A nanobody against a Gimesia DUF4279 protein

A tryptophan near the amino terminus is the bulkiest residue at this site on the DUF4279 domain-containing protein from Gimesia, where strands, loops and helical segments meet. The binder was a 124-residue nanobody, numbered sequentially rather than by an antibody scheme. All structures were computer models, and every effect on binding was predicted from them, not measured.

Target: MSTTNWCEIYVDGNISCQALAEEVIAITNAKNAHSYNGRRWEVSTTVLSIDVERNQNQKYSSIWSRISAWWRNEKVADDEFLFYPLVISAEPNHESVYKEYKDLIAQIIQRIKCLGLRFALVADFEVE

Starting nanobody: QVQLVESGGGSVQAGGSLRLSCAASGSVSLSGLAAWFRQAPGKGREGVAVIFKGTYYADAVKGRFTISQDNAKNTLYLQMNSLKPEDTAMYYCAAPRGGSVVIDLLGEGGYAYWGQGTQVTVSS

Modelled complex:
């Protein structure tokens, strides 16, 4: 099966999950948004579906992982973004809206940059 | 200096198998997002397999290749089974840098660290 043009944006900085979700709602002009106790926001439009939520990953979840890293004299990993506290997960609703979808993702990234937040975008499509 | 070093390439007959390895040194971790790419003569470099929370494969290799990692050894693997002549290429290990990045999983975008490559040649 070919790709679905999904993406995940990992976000770090002085921003709450709610505040980030409000930025997404404003950019997408979404009329359907639900909050799950402030920990997860589901945002829907005719173009895309987005989740804005707290990241559940743990960097060094066991003492053995930390001991192993210490023995190898490892520094902070280049994949540090996987542990950023917030994640935006997005996918387009239909093939016919891929251009609009990609344009909205680019606007969200631009807003994150304007807010001075660190981020990493992981996507199965090229973002301009 | 960060270095990625591929090994395990070689010549094999069609239908055969090879296992590629990629070892990282310096500050690069292969325990998160990491990938294998390949480049056939006269062609662009294309994504083969990516490990990121799960695994992602180019259509041409699905079911035949398996990407895996050994976090304790900071090593990435590519098990290549049922090899075909069209798999002949230089194979590269790749990893992103940290911080603000844009990563195109099966495209070259976002991968900052690359090895020198290991040659795989599949004959009929």
């Amino acid at each position: 099966m070919s790709t679905t043009n999904w993406c995940e944006i990992y976000v770090d900085g002085n921003i709450s999950c709610q505040a980030l979700a409000e930025e997404v709602i404003a950019i997408t002009n979404a009329k359907n948004a639900h909050s799950y106790n402030g920990r997860r926001w589901e945002v829907s439009t005719t173009v895309l579906s987005i989740d804005v939520e707290r990241n559940q990953n743990q960097k060094y979840s066991s003492i053995w992982s930390r001991i192993s890293a210490w023995w190898r004299n490892e520094k902070v990993a280049d994949d540090e973004f996987l542990f950023y506290p917030l994640v935006i997960s997005a996918e387009p609703n239909h093939e016919s809206v891929y251009k609009e979808y990609k344009d909205l993702i680019a606007q969200i990234i631009q807003r994150i940059k304007c807010l001075g937040l660190r981020f990493a975008l992981v996507a199965d499509f090229e973002v301009e | 200096q960060v270095q990625l070093v591929e090994s395990g390439g070689g010549s094999v007959q069609a239908g055969g198998s090879l296992r590629l390895s990629c070892a990282a040194s310096g500050s690069v971790s292969l325990s998160g997002l990491a990938a294998w790419f390949r480049q056939a003569p006269g062609k662009g470099r294309e994504g083969v397999a990516v490990i990121f929370k799960g695994t992602y494969y180019a259509d041409a290799v699905k079911g035949r290749f398996t990407i895996s990692q050994d976090n304790a050894k900071n090593t990435l693997y590519l098990q290549m089974n049922s090899l075909k002549p069209e798999d002949t290429a230089m194979y590269y290990c790749a990893a992103p840098r940290g911080g603000s990045v844009v990563i195109d999983l099966l495209g070259e975008g976002g991968y900052a660290y690359w090895g020198q490559g290991t040659q795989v040649t599949v004959s009929s």

Each mutant carried a single nanobody edit and was compared with the baseline, the best design up to that point.

1. D104Y, in CDR3, greatly improved the computed affinity over the starting design. The original nanobody could not be placed reliably on the target, whereas the mutant settled with Tyr104 against the target's Phe125 and Glu126. An aromatic ring probably suited this loop better than a carboxylate, which the nearby acidic residues could repel. This mutant became the baseline.

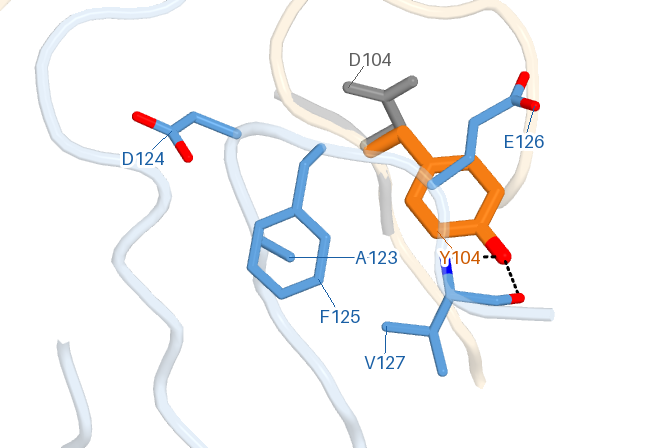
D104Y near the target's Asp124, Phe125 and Glu126, with the old side chain gray, the new one orange and target residues blue. Dashes in these pictures mark polar contacts in a single prediction; the description keeps to bonds found in a majority of the models.

2. With S100I, in CDR3, predicted recognition of the target deteriorated sharply. Ser100 had rested against the target's Phe119 and hydrogen-bonded to its backbone, but isoleucine only grazed it. Binder Val101 also lost its backbone bond to Phe119, and binder Ile103 its contact with target Phe81. The larger, nonpolar side chain apparently unsettled the neighboring loop.

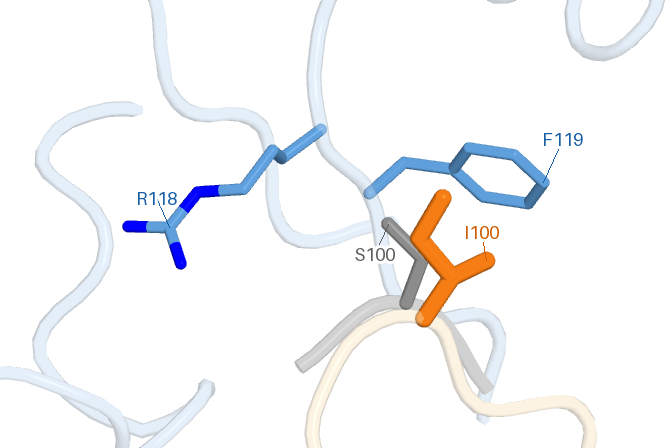
S100I beside the target's Arg118 and Phe119.

3. For F52L, in CDR2, modelled binding strength was lower than for the baseline. Phe52 had lain against the target's Tyr10, Leu82 and Val122. Leucine kept the latter two and picked up Phe81, but no longer reached Tyr10, suggesting that a ring spanned this patch better.

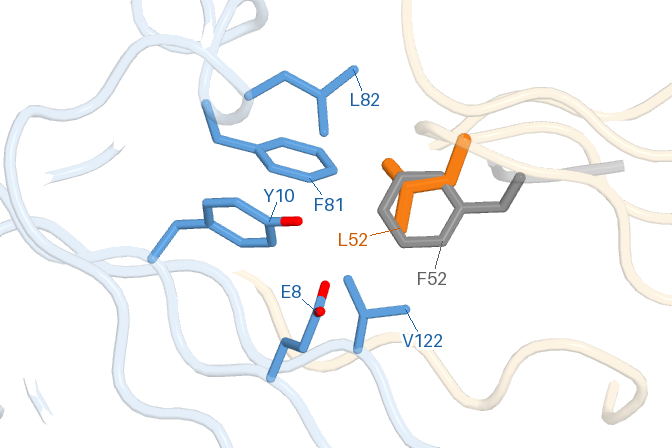
F52L among the target's Tyr10, Phe81, Leu82 and Val122.

4. Under L106V, in CDR3, the predicted interface became much weaker. Leu106 had touched the target's Met1, and with valine the model found no dependable binding mode. That contact alone hardly explained so large an effect, though a side chain branching close to the backbone may have suited the loop poorly.

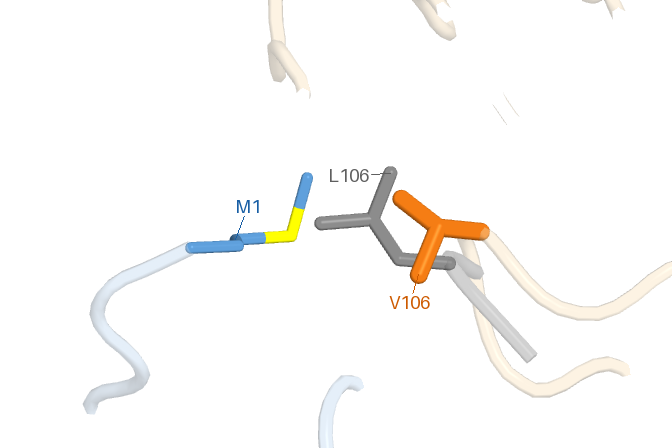
L106V near the target's Met1.

5. Under D59F, in CDR2, the expected affinity hardly moved. Asp59 had only brushed the target's Met1, and phenylalanine found no lasting partner, although binder Lys53 gained contact with target Leu82. The new ring seemed to have nothing to bury itself against, and the edit was not kept.

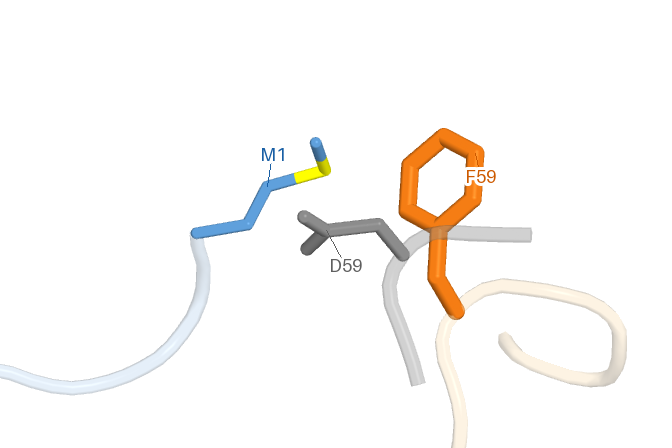
D59F near the target's Met1.

6. L106K weakened predicted binding. Lysine preserved the leucine's contact with the target's Met1 and added a hydrogen bond to its Thr3, while binder Tyr56 also reached Met1. The contacts did not account for the decline, a reminder that an extra hydrogen bond need not be a net gain.

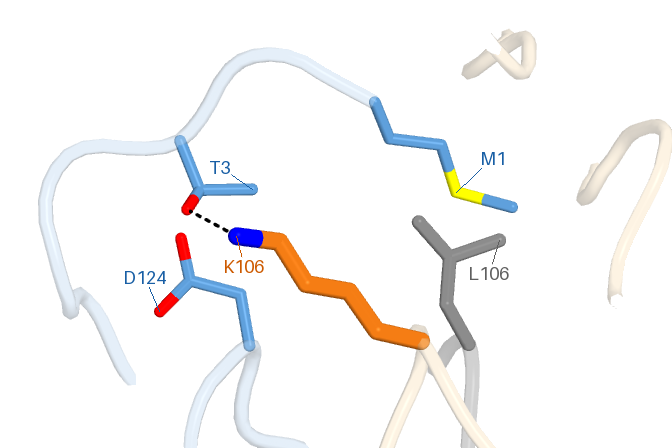
L106K with the target's Met1, Thr3 and Asp124.

7. In silico, the affinity of I103Q, in CDR3, fell far below the baseline. Ile103 had nestled against the target's Phe81 and Val122 while its backbone hydrogen-bonded to Leu121 and Ala123, pairing with that target strand. The glutamine mutant could not be docked with confidence. Presumably the pairing depended on a hydrophobic side chain to hold it in place.

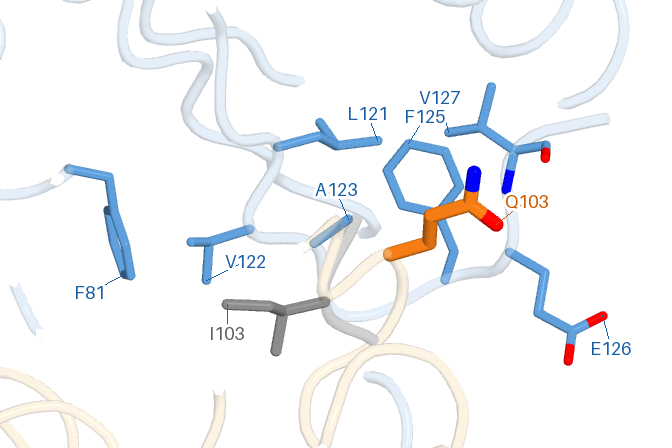
I103Q, laid onto the earlier design's pose, near the target's Phe81, Leu121, Val122 and Ala123.

8. With L105Y, also in CDR3, modelled recognition deteriorated badly. Leu105 had sat among the target's Trp6, Val122, Ala123 and Asp124, making a backbone hydrogen bond to Ala123. With tyrosine, no convincing complex emerged, perhaps because the long, rigid ring did not fit the space that leucine had filled.

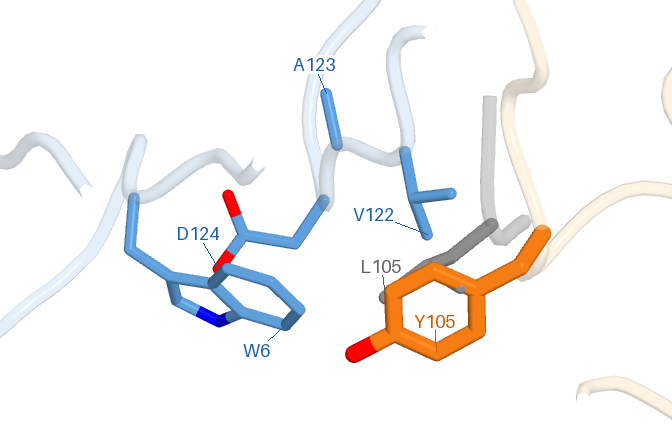
L105Y with the target's Trp6, Val122, Ala123 and Asp124.

9. For I103Y, binding strength was predicted to be lower. Tyrosine retained the isoleucine's contacts with target Phe81 and Val122 and its backbone bonds to Leu121 and Ala123. However, binder Leu33 lost touch with Val122, and binder Val101 with target Ala120. The ring seemed hydrophobic enough to preserve the pairing, but bulky enough to displace its neighbors.

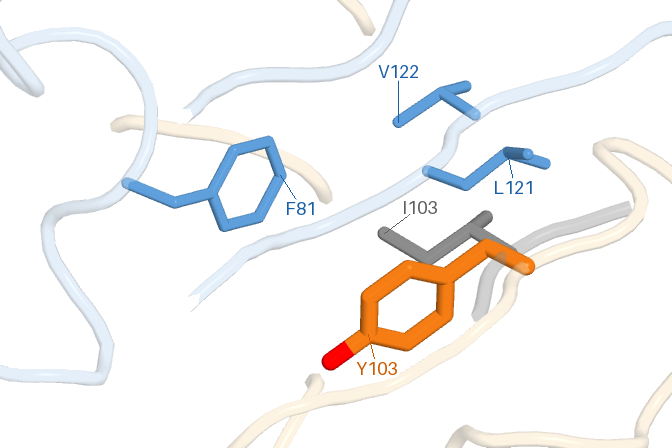
I103Y against the target's Phe81, Leu121 and Val122.

10. Under G99R, in CDR3, the computed interface became weaker. Gly99 had only skimmed the target's Tyr84 and Phe119, while arginine brought a positive charge close to the target's Arg118, making repulsion a plausible cause. Binder Ser100 also exchanged its side-chain hydrogen bond to the Phe119 backbone for one between the two backbones.

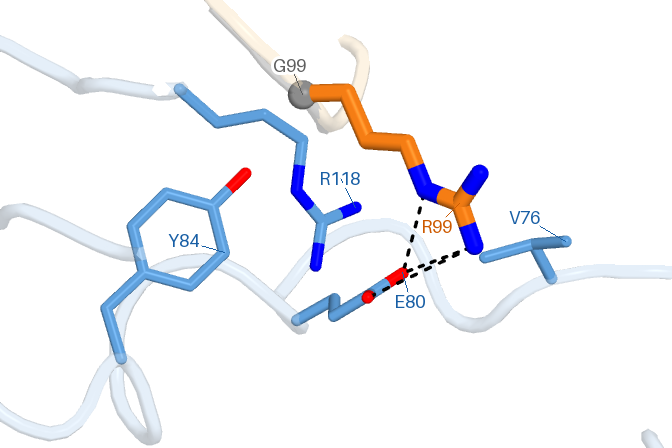
G99R near the target's Glu80, Tyr84 and Arg118.

11. Under V101Y, in CDR3, predicted affinity moved downward. Val101 had contacted the target's Ala120 and made backbone hydrogen bonds to Phe119 and Leu121 on either side. Tyrosine kept only the Leu121 bond. A compact valine probably let the two backbones lie closer together.

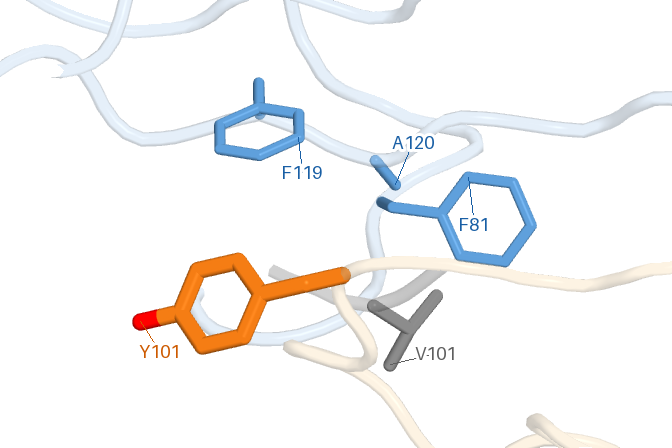
V101Y beside the target's Phe81, Phe119 and Ala120.

12. S100F weakened binding in the model. Phenylalanine spread over the target's Leu117, Arg118 and Phe119, but gave up the serine's hydrogen bond to the Phe119 backbone, and binder Val101 lost contact with target Ala120. As with isoleucine, added hydrophobic bulk seemed a poor trade for a small polar residue.

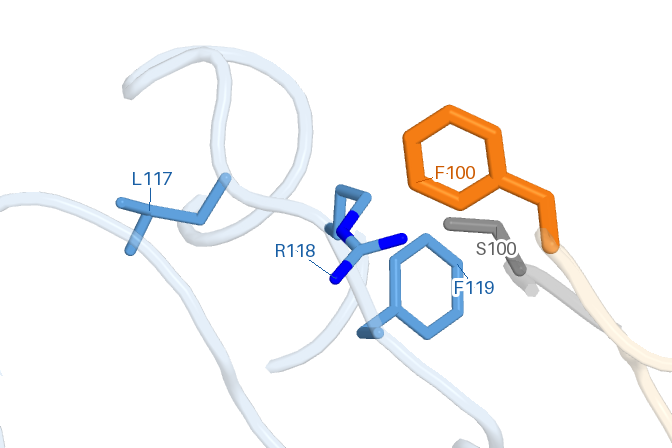
S100F against the target's Leu117, Arg118 and Phe119.

13. The computed affinity of I103S declined steeply. Where isoleucine had covered the target's Phe81 and Val122 and paired with the strand, serine left the nanobody without a well-defined placement. Both polar replacements, small and large, had now done this while tyrosine had not, pointing to a need for nonpolar surface here.

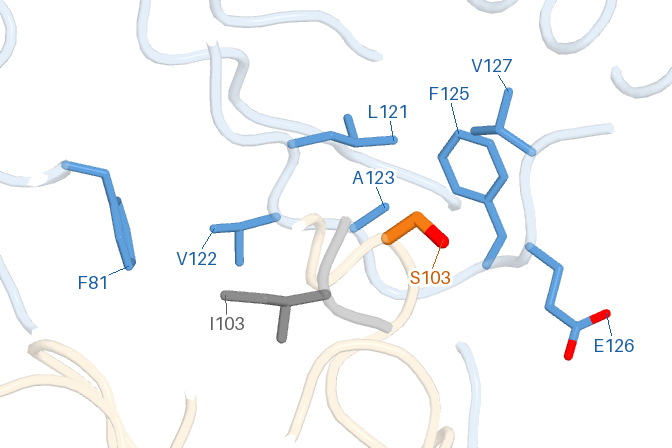
I103S, laid onto the earlier design's pose, near the target's Phe81, Leu121, Val122 and Ala123.

14. With V102M, in CDR3, predicted recognition improved greatly. Val102 had contacted the target's Phe119 and Leu121. Methionine kept both and extended to Ile109, in a target helix, and to Val127. Its long, flexible side chain appeared to fill hydrophobic space beyond valine's reach. D104Y/V102M became the baseline.

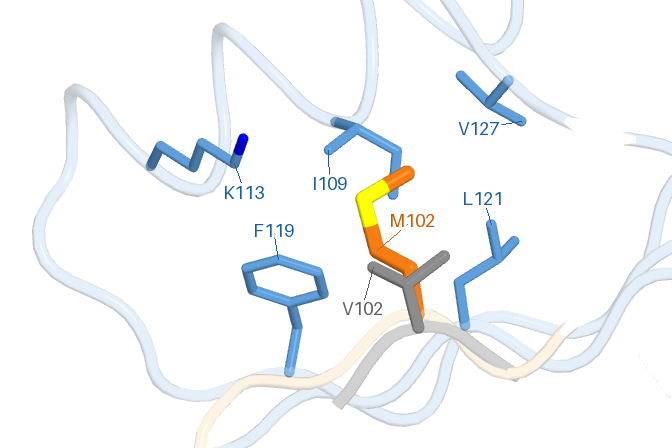
V102M among the target's Ile109, Phe119, Leu121 and Val127.

15. For F52Y, modelled binding strength was about level with the baseline. Tyrosine preserved the phenylalanine's contacts with the target's Trp6, Tyr10, Leu82 and Val122, and added hydrogen bonds to Glu8 and Tyr10. Binder Lys53 meanwhile lost its own bond to Tyr10, which may have offset the gain. Phe52 was retained.

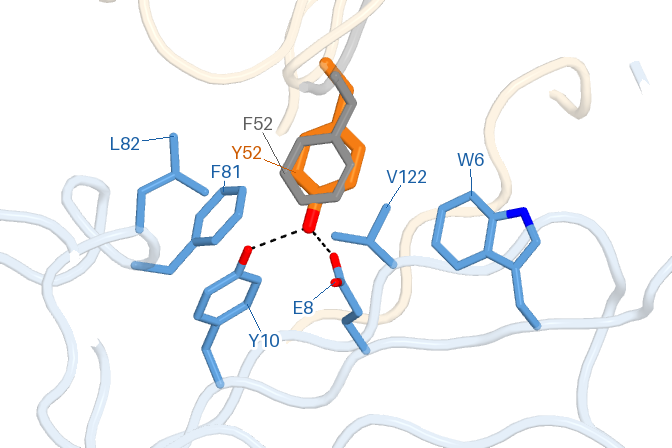
F52Y with the target's Trp6, Glu8, Tyr10, Leu82 and Val122.

16. Under L105F, the predicted interface became far weaker. Phenylalanine still met the target's Trp6, Val122 and Asp124, but lost the leucine's contact with Ala123. That modest change did not fully explain the drop. Since tyrosine had also fared badly, ring shape was a likelier problem than the hydroxyl.

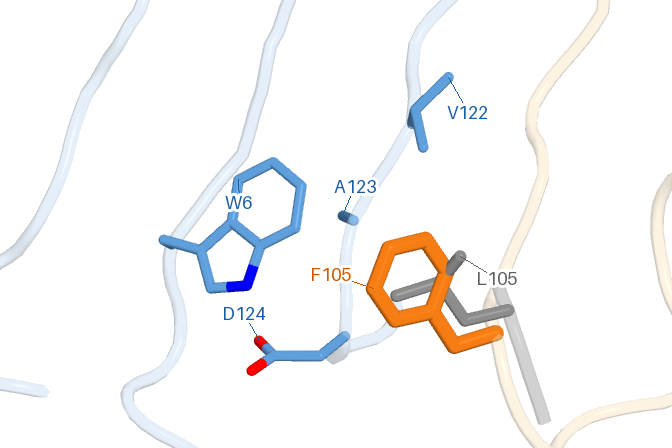
L105F with the target's Trp6, Val122, Ala123 and Asp124.

17. Under L106W, the expected affinity moved upward. Tryptophan gave up the leucine's contact with target Met1 and only brushed Asp124. Elsewhere, binder Pro96 met target Phe81, and binder Gly98 made backbone hydrogen bonds to target Asp78 and Phe81. Binder Leu33 lost Phe81, and binder Ser100 lost both its contact and its hydrogen bond with target Phe119. The benefit was probably indirect, through a reseating of CDR3, and the edit was kept.

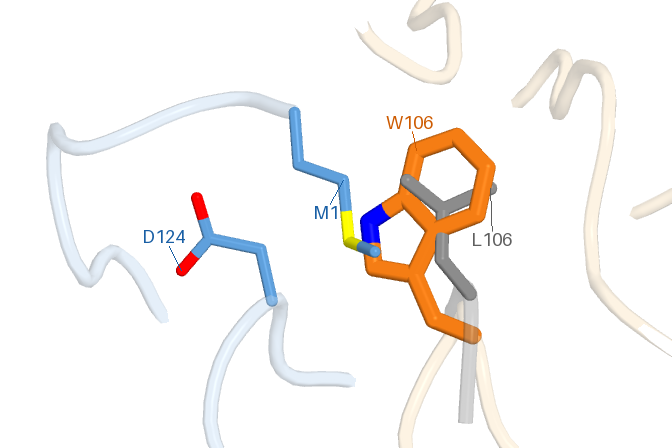
L106W near the target's Met1 and Asp124.

The best design was D104Y/V102M/L106W, with a confidently modelled interface and far better predicted binding than the start.

Final nanobody: QVQLVESGGGSVQAGGSLRLSCAASGSVSLSGLAAWFRQAPGKGREGVAVIFKGTYYADAVKGRFTISQDNAKNTLYLQMNSLKPEDTAMYYCAAPRGGSVMIYLWGEGGYAYWGQGTQVTVSS

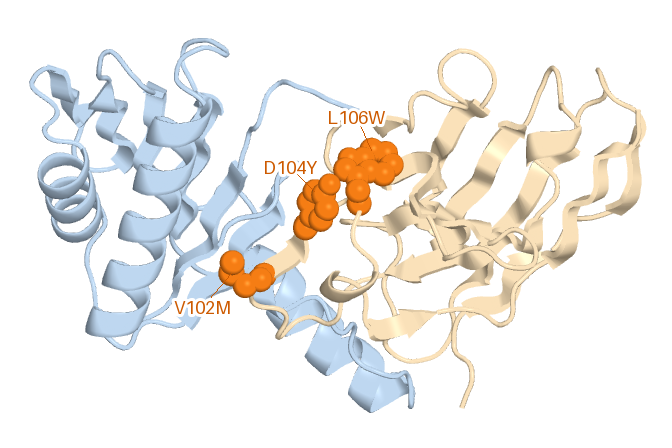
The whole final complex, with the target pale blue, the binder pale orange and side chains that differ from the start as orange spheres.

The predictions favored a CDR3 that paired its backbone with the target strand at Leu121 and Ala123, with closely fitted side chains along it. On the binder, that meant a compact valine at 101, a long methionine at 102 reaching toward target Phe119, Leu121 and Val127, and isoleucine at 103 against target Phe81 and Val122. Position 104 preferred tyrosine to aspartate beside target Phe125 and Glu126, and 105 preferred leucine beside target Trp6. Tryptophan did best at 106, despite little direct contact.

In CDR2, the models favored an aromatic ring at 52 over the target's Tyr10, Leu82 and Val122. In the final complex, binder Lys53 also formed a salt bridge with target Glu8, and binder Ser27, Gly98 and Tyr113 hydrogen-bonded to target Asp78, though none of these binder positions was varied. The predictions argued against polar residues at 103, rings at 101, 103 or 105, hydrophobic bulk at 100, valine or lysine at 106, and arginine at 99 near the target's Arg118.